# Antibody Fv variants against a Rhodospirillales thioredoxin family protein

Target, a thioredoxin family protein from Rhodospirillales: MRRLAIILALLPCLAAQAAWADELVMFERSGCSWCERWHREVGQAYPNSSESAQAPLRVVSLDRARPGDLKNLGPIRFTPTFVVIACGQEKGRITGYPGAMHFWGLLDSLLERPAAC

Starting Fv, numbered sequentially along each chain: VH: DVQLQESGPSLVKPSQTLSLTCSVTGDSRSSHSWSWIRKFPGNRLEYMGYVHNSGSTNYNPSLKSRISITRDTSKNQYYLDLNSVTTEDTATYYCANLFRFYWGQGTLVTVSA VL: DIVLTQSPATLSVTPGNSVSLSCRASQSVYNFLHWYQQKSHESPRLLIKAVSTRASGIPSRFSGSGSGTDFTLSINSVETEDFGMYFCQQSGLDSVTFGGGTKLEIK

All structures and binding outcomes here were computed rather than measured.

## VH Tyr50Lys + VL Gly92Val + VL Asp94Asn

With VH Tyr50Lys + VL Gly92Val + VL Asp94Asn, the binder was predicted to grip the target far more loosely than the starting design, which remained the reference. VH Tyr50 (CDR-H2) had packed against target Ala100 and Met101. In CDR-L3, VL Gly92 had grazed target Pro98 and His102, and VL Asp94 had formed a salt bridge with target Arg37. The variant could not be placed reliably, but a lysine charge plausibly suited the nonpolar patch poorly.

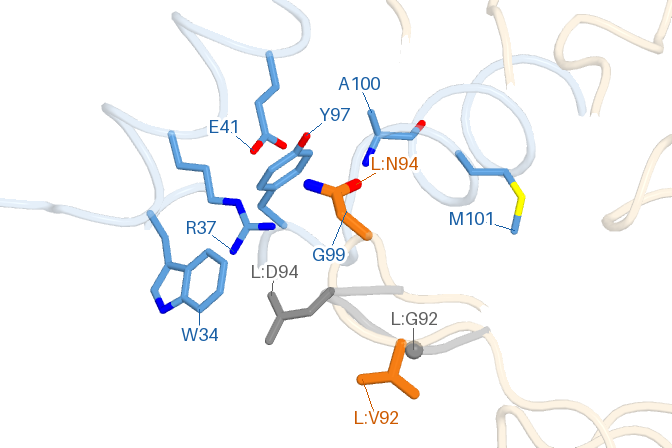
VL Asp94Asn and Gly92Val laid onto the earlier design's pose near target Arg37, Glu41 and Ala100, with old side chains gray, new ones orange and target residues blue. In every panel, a dashed line is a polar contact in that particular model; the discussion ignores those that don't recur across predictions.

## VH Ser33Ala + VH Phe99Tyr + VL Ser91Gly

VH Ser33Ala + VH Phe99Tyr + VL Ser91Gly strongly disfavored predicted binding and was dropped. VH Ser33 (CDR-H1) had brushed target Trp104, and VH Phe99 (CDR-H3) had rested on target His102, Gly105 and Leu106. VL Ser91 had hydrogen-bonded to target His102 through both backbone and side chain. Glycine lacks that side chain, a possible cause, though no dependable pose emerged.

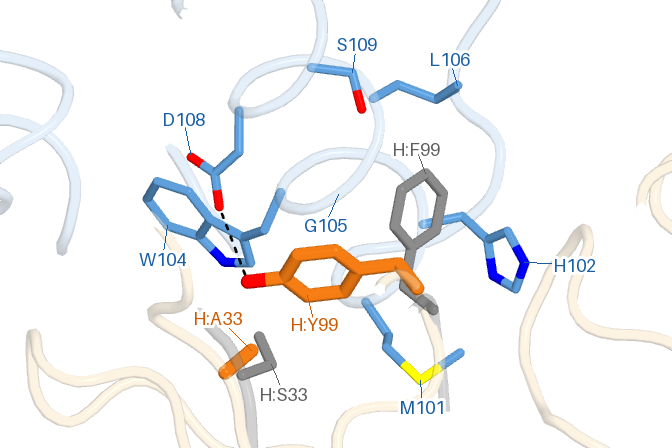
VH Phe99Tyr and Ser33Ala near target Trp104, Gly105 and Leu106.

## VH Ser31Tyr + VH Phe99Tyr + VL Ser91Glu

Modelling of VH Ser31Tyr + VH Phe99Tyr + VL Ser91Glu indicated severely impaired binding, so the reference stood. VH Ser31 had only skimmed target Asp108. The pose was again uncertain, but glutamate may have been too long to reproduce the bonds from VL Ser91 to target His102.

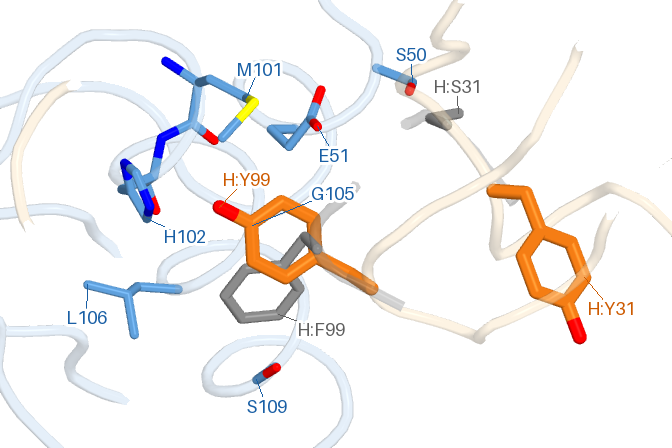
VH Phe99Tyr and Ser31Tyr near target Glu51, Gly105 and Ser109.

## VH His52Tyr + VH Ser54Ile + VL Phe32Ile

The predicted outcome of VH His52Tyr + VH Ser54Ile + VL Phe32Ile was a large loss of binding, and none was kept. In CDR-H2, VH His52 had hydrogen-bonded to target Glu51 and leaned on Trp104, while VH Ser54 had nestled against target Ala45, Asn48 and Ser49. VL Phe32 (CDR-L1) had covered target His102. Larger side chains may have crowded CDR-H2, although the complex was too uncertain to tell.

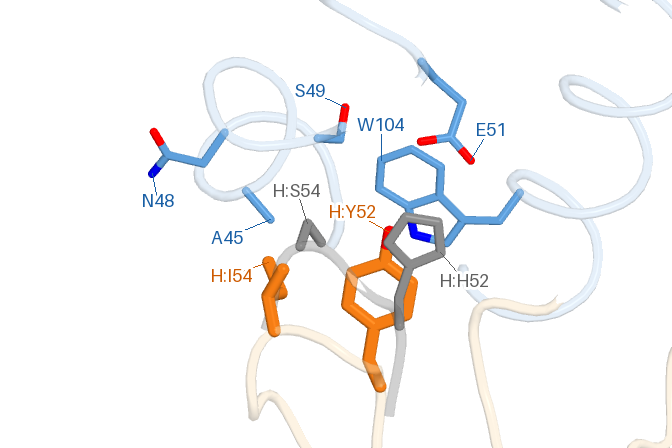
VH His52Tyr and Ser54Ile near target Ala45, Glu51 and Trp104.

## VH His52Trp

VH His52Trp was a probable major impairment and was discarded. This mutation alone left the binder without a credible pose. Tryptophan, like tyrosine, is larger than histidine, which suggested that the site beside target Glu51 and Trp104 needed a compact ring able to hydrogen-bond.

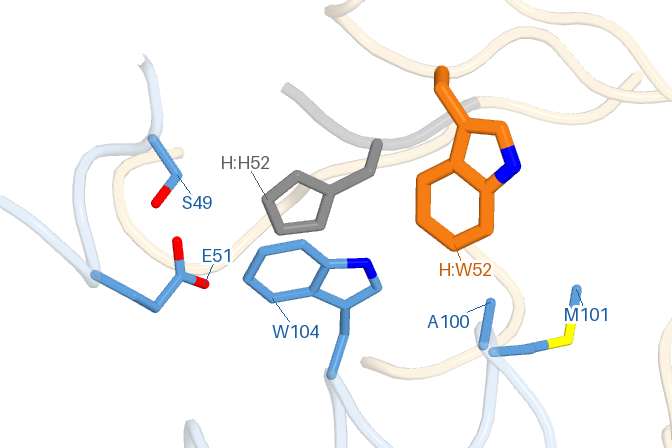
VH His52Trp near target Glu51 and Trp104.

## VH Ser54Asn + VL Asp94Met

With VH Ser54Asn + VL Asp94Met, the binder was expected to hold the target more loosely than the reference, which was retained. VH Asn54 kept target Ser49 and gained a hydrogen bond to Glu51, but left Ala45 and Asn48. VL Met94 replaced the salt bridge with packing on target Trp34 and Arg37. VH Ser56 also lost its hydrogen bond to the target Glu41 backbone. The new contacts apparently did not offset these losses.

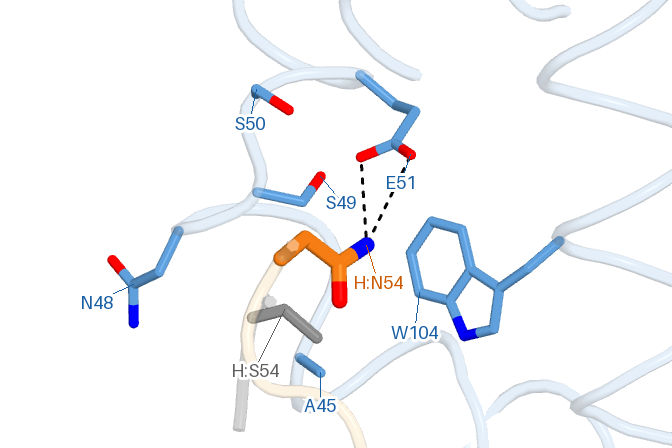
VH Ser54Asn near target Asn48, Ser49 and Glu51.

## VH Ser35Asp + VL Ser91Gln

VH Ser35Asp + VL Ser91Gln heavily disfavored modelled binding and was set aside. VH Ser35 had lain at the edge of target Met101, and VL Ser91 had bonded to target His102. With no trustworthy pose, either a charge beside methionine or the extra length of glutamine could have been responsible.

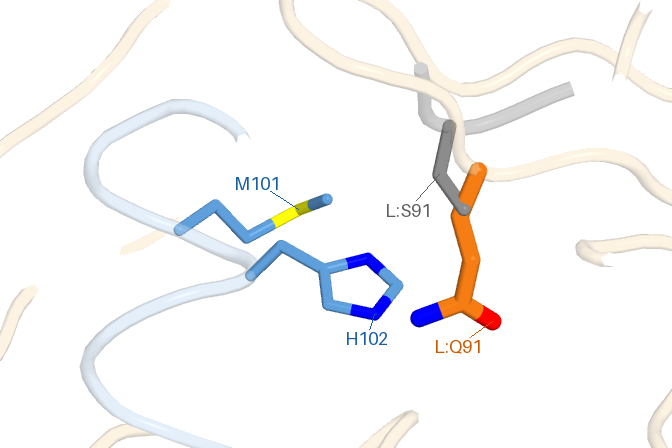
VL Ser91Gln near target Met101 and His102.

## VH Ser30Tyr

The model's result for VH Ser30Tyr was improved binding, and this variant became the reference. VH Ser30 (CDR-H1) had made no lasting contact, whereas tyrosine packed against Leu111 and Glu112 on a target helix. Its ring probably extended the interface over nonpolar surface that serine could not reach.

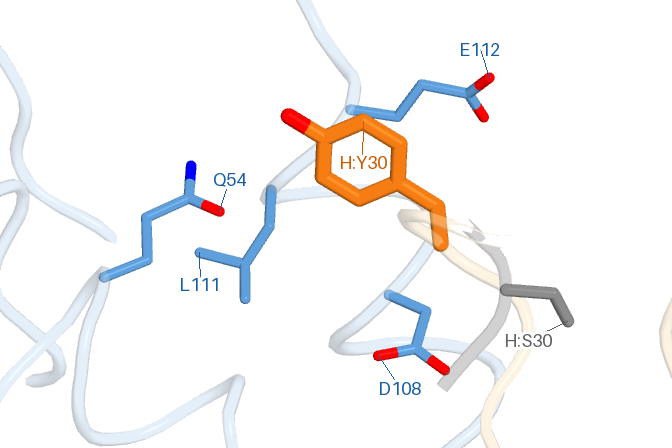
VH Ser30Tyr near target Leu111 and Glu112.

## VH Ser54Thr

The computed outcome of VH Ser54Thr was no real change in binding, and serine stayed. Threonine kept target Ala45 and Ser49 but lost Asn48, so an extra methyl group seemed tolerable without being useful. Elsewhere, VL Asp94 came close to the like-charged target Glu41.

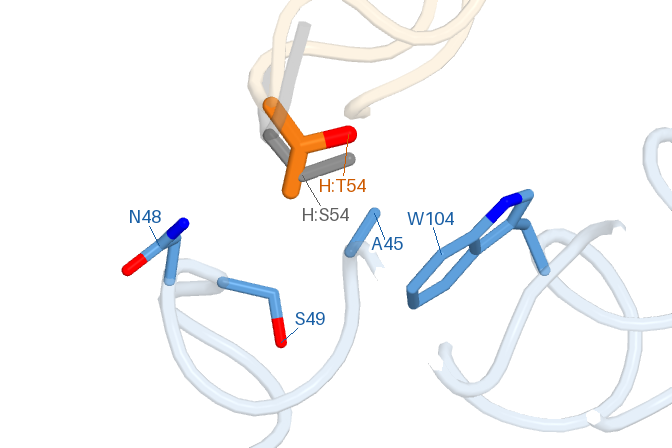
VH Ser54Thr near target Ala45, Asn48 and Ser49.

## VL Leu93Phe

VL Leu93Phe was probably a wash for binding and was not adopted. Phenylalanine lay against target Pro98 as leucine had, so the larger ring found no new partner. VL Asp94 again approached target Glu41.

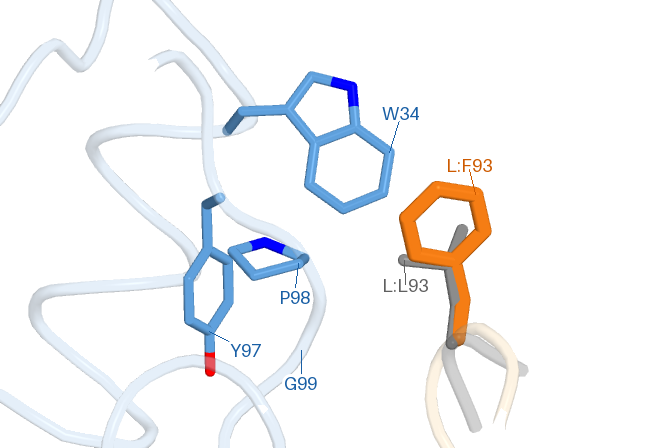
VL Leu93Phe near target Trp34 and Pro98.

## VH Arg100Asn + VL Leu93Gly

With VH Arg100Asn + VL Leu93Gly, the predicted grip was far looser than that of the reference, which stood. VH Arg100 (CDR-H3) had formed a salt bridge with target Glu112, but the short, neutral asparagine made no stable contact. VL Gly93 only grazed target Pro98, and VH Tyr30 slipped off target Leu111. The missing charge pair was a likely contributor.

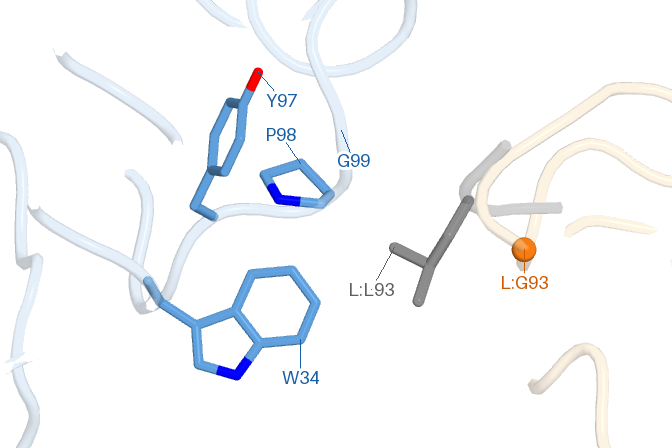
VL Leu93Gly near target Trp34 and Pro98.

## VH Tyr30Ser + VH Ser33Phe + VH Phe99Tyr

VH Tyr30Ser + VH Ser33Phe + VH Phe99Tyr disfavored predicted binding and was dropped. Restoring VH Ser30 gave up target Leu111 and Glu112. VH Phe33 packed on target Met101, Trp104 and Gly105, and VH Tyr99 traded target Leu106 for a hydrogen bond to Ser109. VH Asn53 gained hydrogen bonds to target Ser50 and Glu51. These additions apparently did not compensate for losing VH Tyr30, whose benefit had been shown on its own.

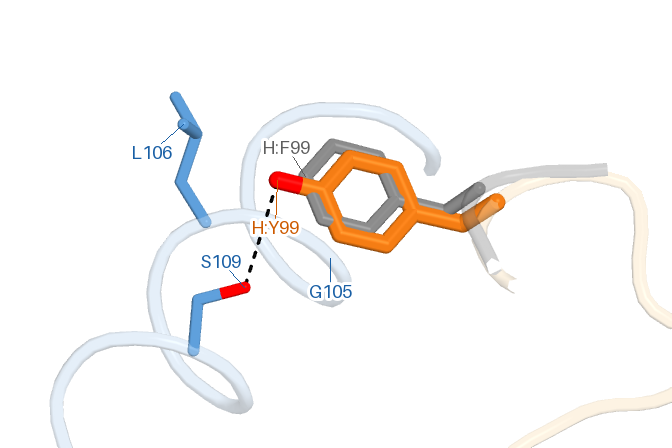
VH Phe99Tyr near target Gly105, Leu106 and Ser109.

## VH Tyr30Leu + VH Phe99Trp

Modelling of VH Tyr30Leu + VH Phe99Trp pointed to impaired binding, and the reference was unchanged. VH Leu30 kept target Glu112 but lost Leu111, perhaps for lack of reach. VH Trp99 added target His102 to its packing on Gly105 and Leu106, and VH Tyr50 gained a hydrogen bond to the target Met101 backbone. Added contacts again did not bring a better prediction.

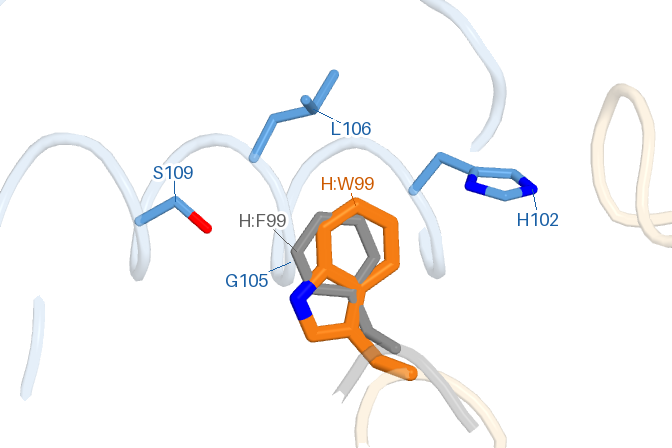
VH Phe99Trp near target His102, Gly105 and Leu106.

## VH Phe99Trp + VH Arg100Thr

The expected outcome of VH Phe99Trp + VH Arg100Thr was a large loss of binding, and both were discarded. VH Trp99 packed broadly and hydrogen-bonded to target Ser109 and the Gly105 backbone. VH Thr100, however, lost the salt bridge to target Glu112, and VL Asp94 neared target Glu41. As with asparagine, removing the arginine's charge seemed the likeliest cause.

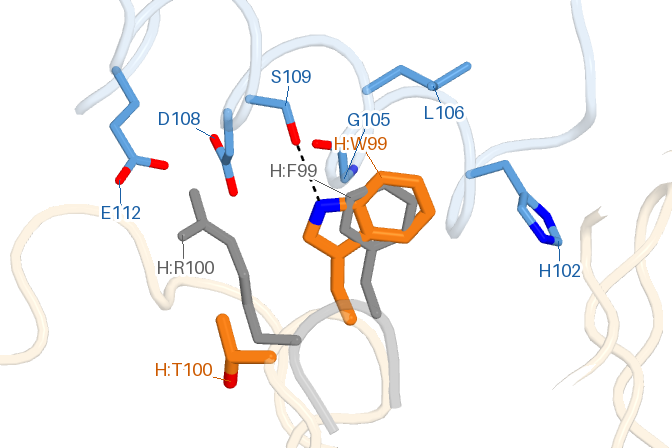
VH Phe99Trp and Arg100Thr near target Gly105, Ser109 and Glu112.

## VH Ser33Thr + VL Ser91Asp + VL Leu93Gln

VH Ser33Thr + VL Ser91Asp + VL Leu93Gln was a probable improvement and became the reference. VL Asp91 preserved serine's hydrogen bonding to target His102 and added packing on Met101 and His102. VH Thr33 lightly touched target Met101 as well as Trp104, while VL Gln93 let go of target Pro98. Aspartate may have fitted because it accepts hydrogen bonds and is shorter than glutamate or glutamine, but its effect was not isolated.

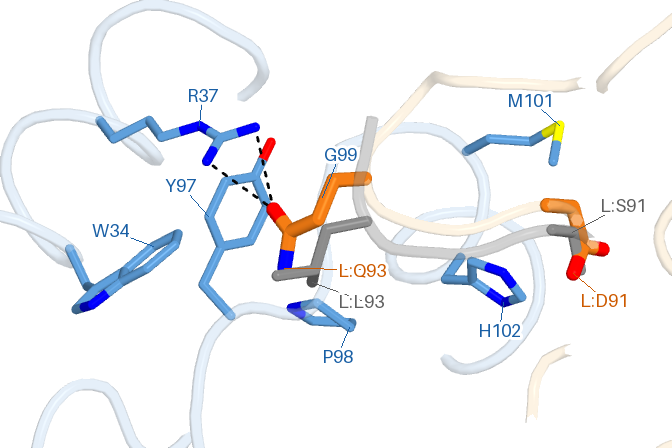
VL Ser91Asp and Leu93Gln near target Pro98, Met101 and His102.

## VH Phe99Leu + VL Phe32Asn + VL Asp94Ser

With VH Phe99Leu + VL Phe32Asn + VL Asp94Ser, the binder was predicted to grip about as tightly as the reference, which was kept. VH Leu99 held target Gly105 and exchanged Leu106 for Met101. VL Asn32 only brushed target His102, where phenylalanine had packed. VL Asp94 had by then merely skimmed target Gly99 and Ala100, and serine skimmed target Arg37 instead. These positions seemed tolerant, although opposing effects could have cancelled.

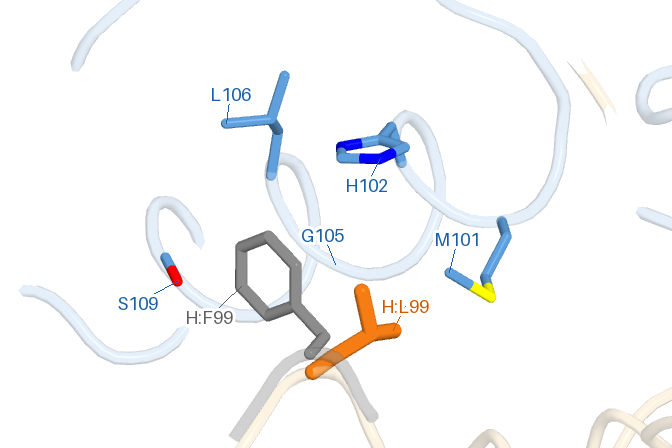
VH Phe99Leu near target Met101, Gly105 and Leu106.

## VH Tyr30Phe + VH Arg100Gln

VH Tyr30Phe + VH Arg100Gln disfavored computed binding and was not kept. VH Phe30 retained tyrosine's packing on target Leu111 and Glu112, whereas VH Gln100 lost the Glu112 salt bridge. This pointed to the missing arginine more than the missing hydroxyl.

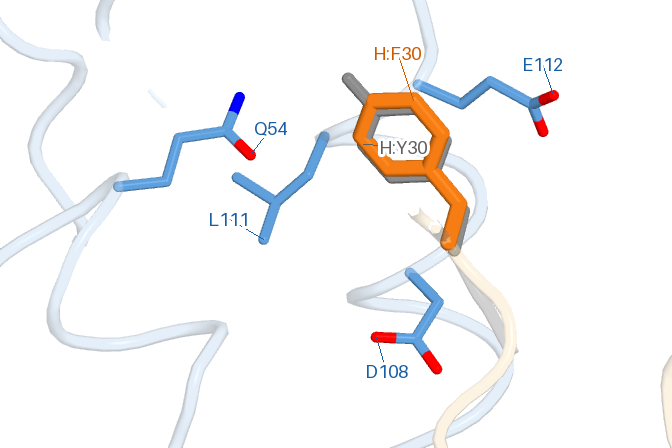
VH Tyr30Phe near target Leu111 and Glu112.

## VH Tyr50Trp + VL Gly92Ser

The model's result for VH Tyr50Trp + VL Gly92Ser was improved binding, making this variant the reference. VH Tyr50 had been resting on target Met101 alone, and tryptophan also covered Ala100. VL Ser92, like glycine, made no persistent contact. VH Leu98 gained packing on target Met101 as VL Val96 lost it, and VL Asp94 settled against target Gly99. The broader ring plausibly suited this nonpolar patch, though an indirect effect of the serine remained possible.

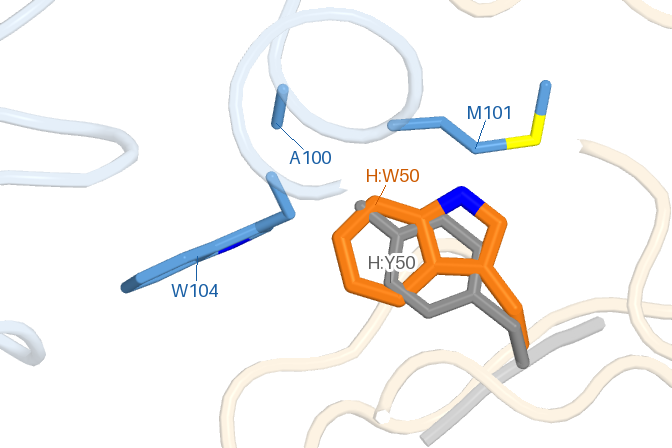
VH Tyr50Trp near target Ala100, Met101 and Trp104.

## Final design

The best design overall carried VH Ser30Tyr + Ser33Thr + Tyr50Trp and VL Ser91Asp + Gly92Ser + Leu93Gln. Its interface was modelled with confidence, and it was predicted to bind far better than the starting Fv.

Final sequence: VH: DVQLQESGPSLVKPSQTLSLTCSVTGDSRYSHTWSWIRKFPGNRLEYMGWVHNSGSTNYNPSLKSRISITRDTSKNQYYLDLNSVTTEDTATYYCANLFRFYWGQGTLVTVSA VL: DIVLTQSPATLSVTPGNSVSLSCRASQSVYNFLHWYQQKSHESPRLLIKAVSTRASGIPSRFSGSGSGTDFTLSINSVETEDFGMYFCQQDSQDSVTFGGGTKLEIK

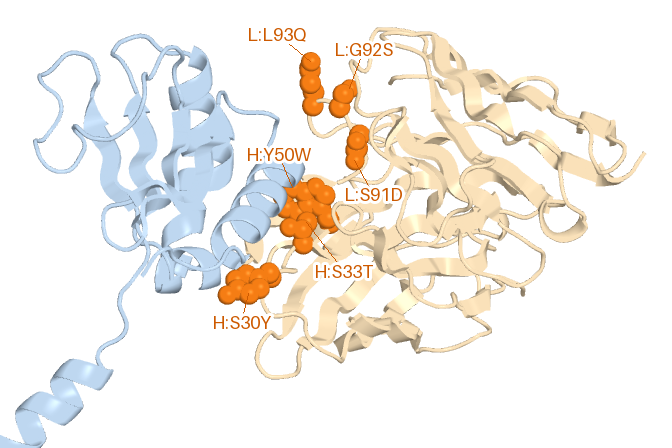
The whole final complex, with the target pale blue, the binder pale orange and side chains that differ from the start as orange spheres.

## What the target wanted from a binder

The predictions favored nonpolar cover along the target helix from Ala100 to Glu112, with polar anchors alongside. VH Trp50 and Leu98 covered target Met101, VH Phe99 lay on target Gly105 and Leu106, and an aromatic ring at VH 30 reached target Leu111 and Glu112. The favored anchors were VH Arg100 for target Glu112, VH His52 for target Glu51, and a short hydrogen-bonding side chain at VL 91 for target His102. Small serine or threonine suited VH 54, while VL 93 seemed dispensable as a contact.

The predictions argued against enlarging VH His52 or neutralizing VH Arg100. Lysine at VH 50 and glycine, glutamate or glutamine at VL 91 appeared only in variants predicted to bind far worse, though always with other mutations. Tyrosine or tryptophan at VH 99 added contacts but never featured in a predicted gain.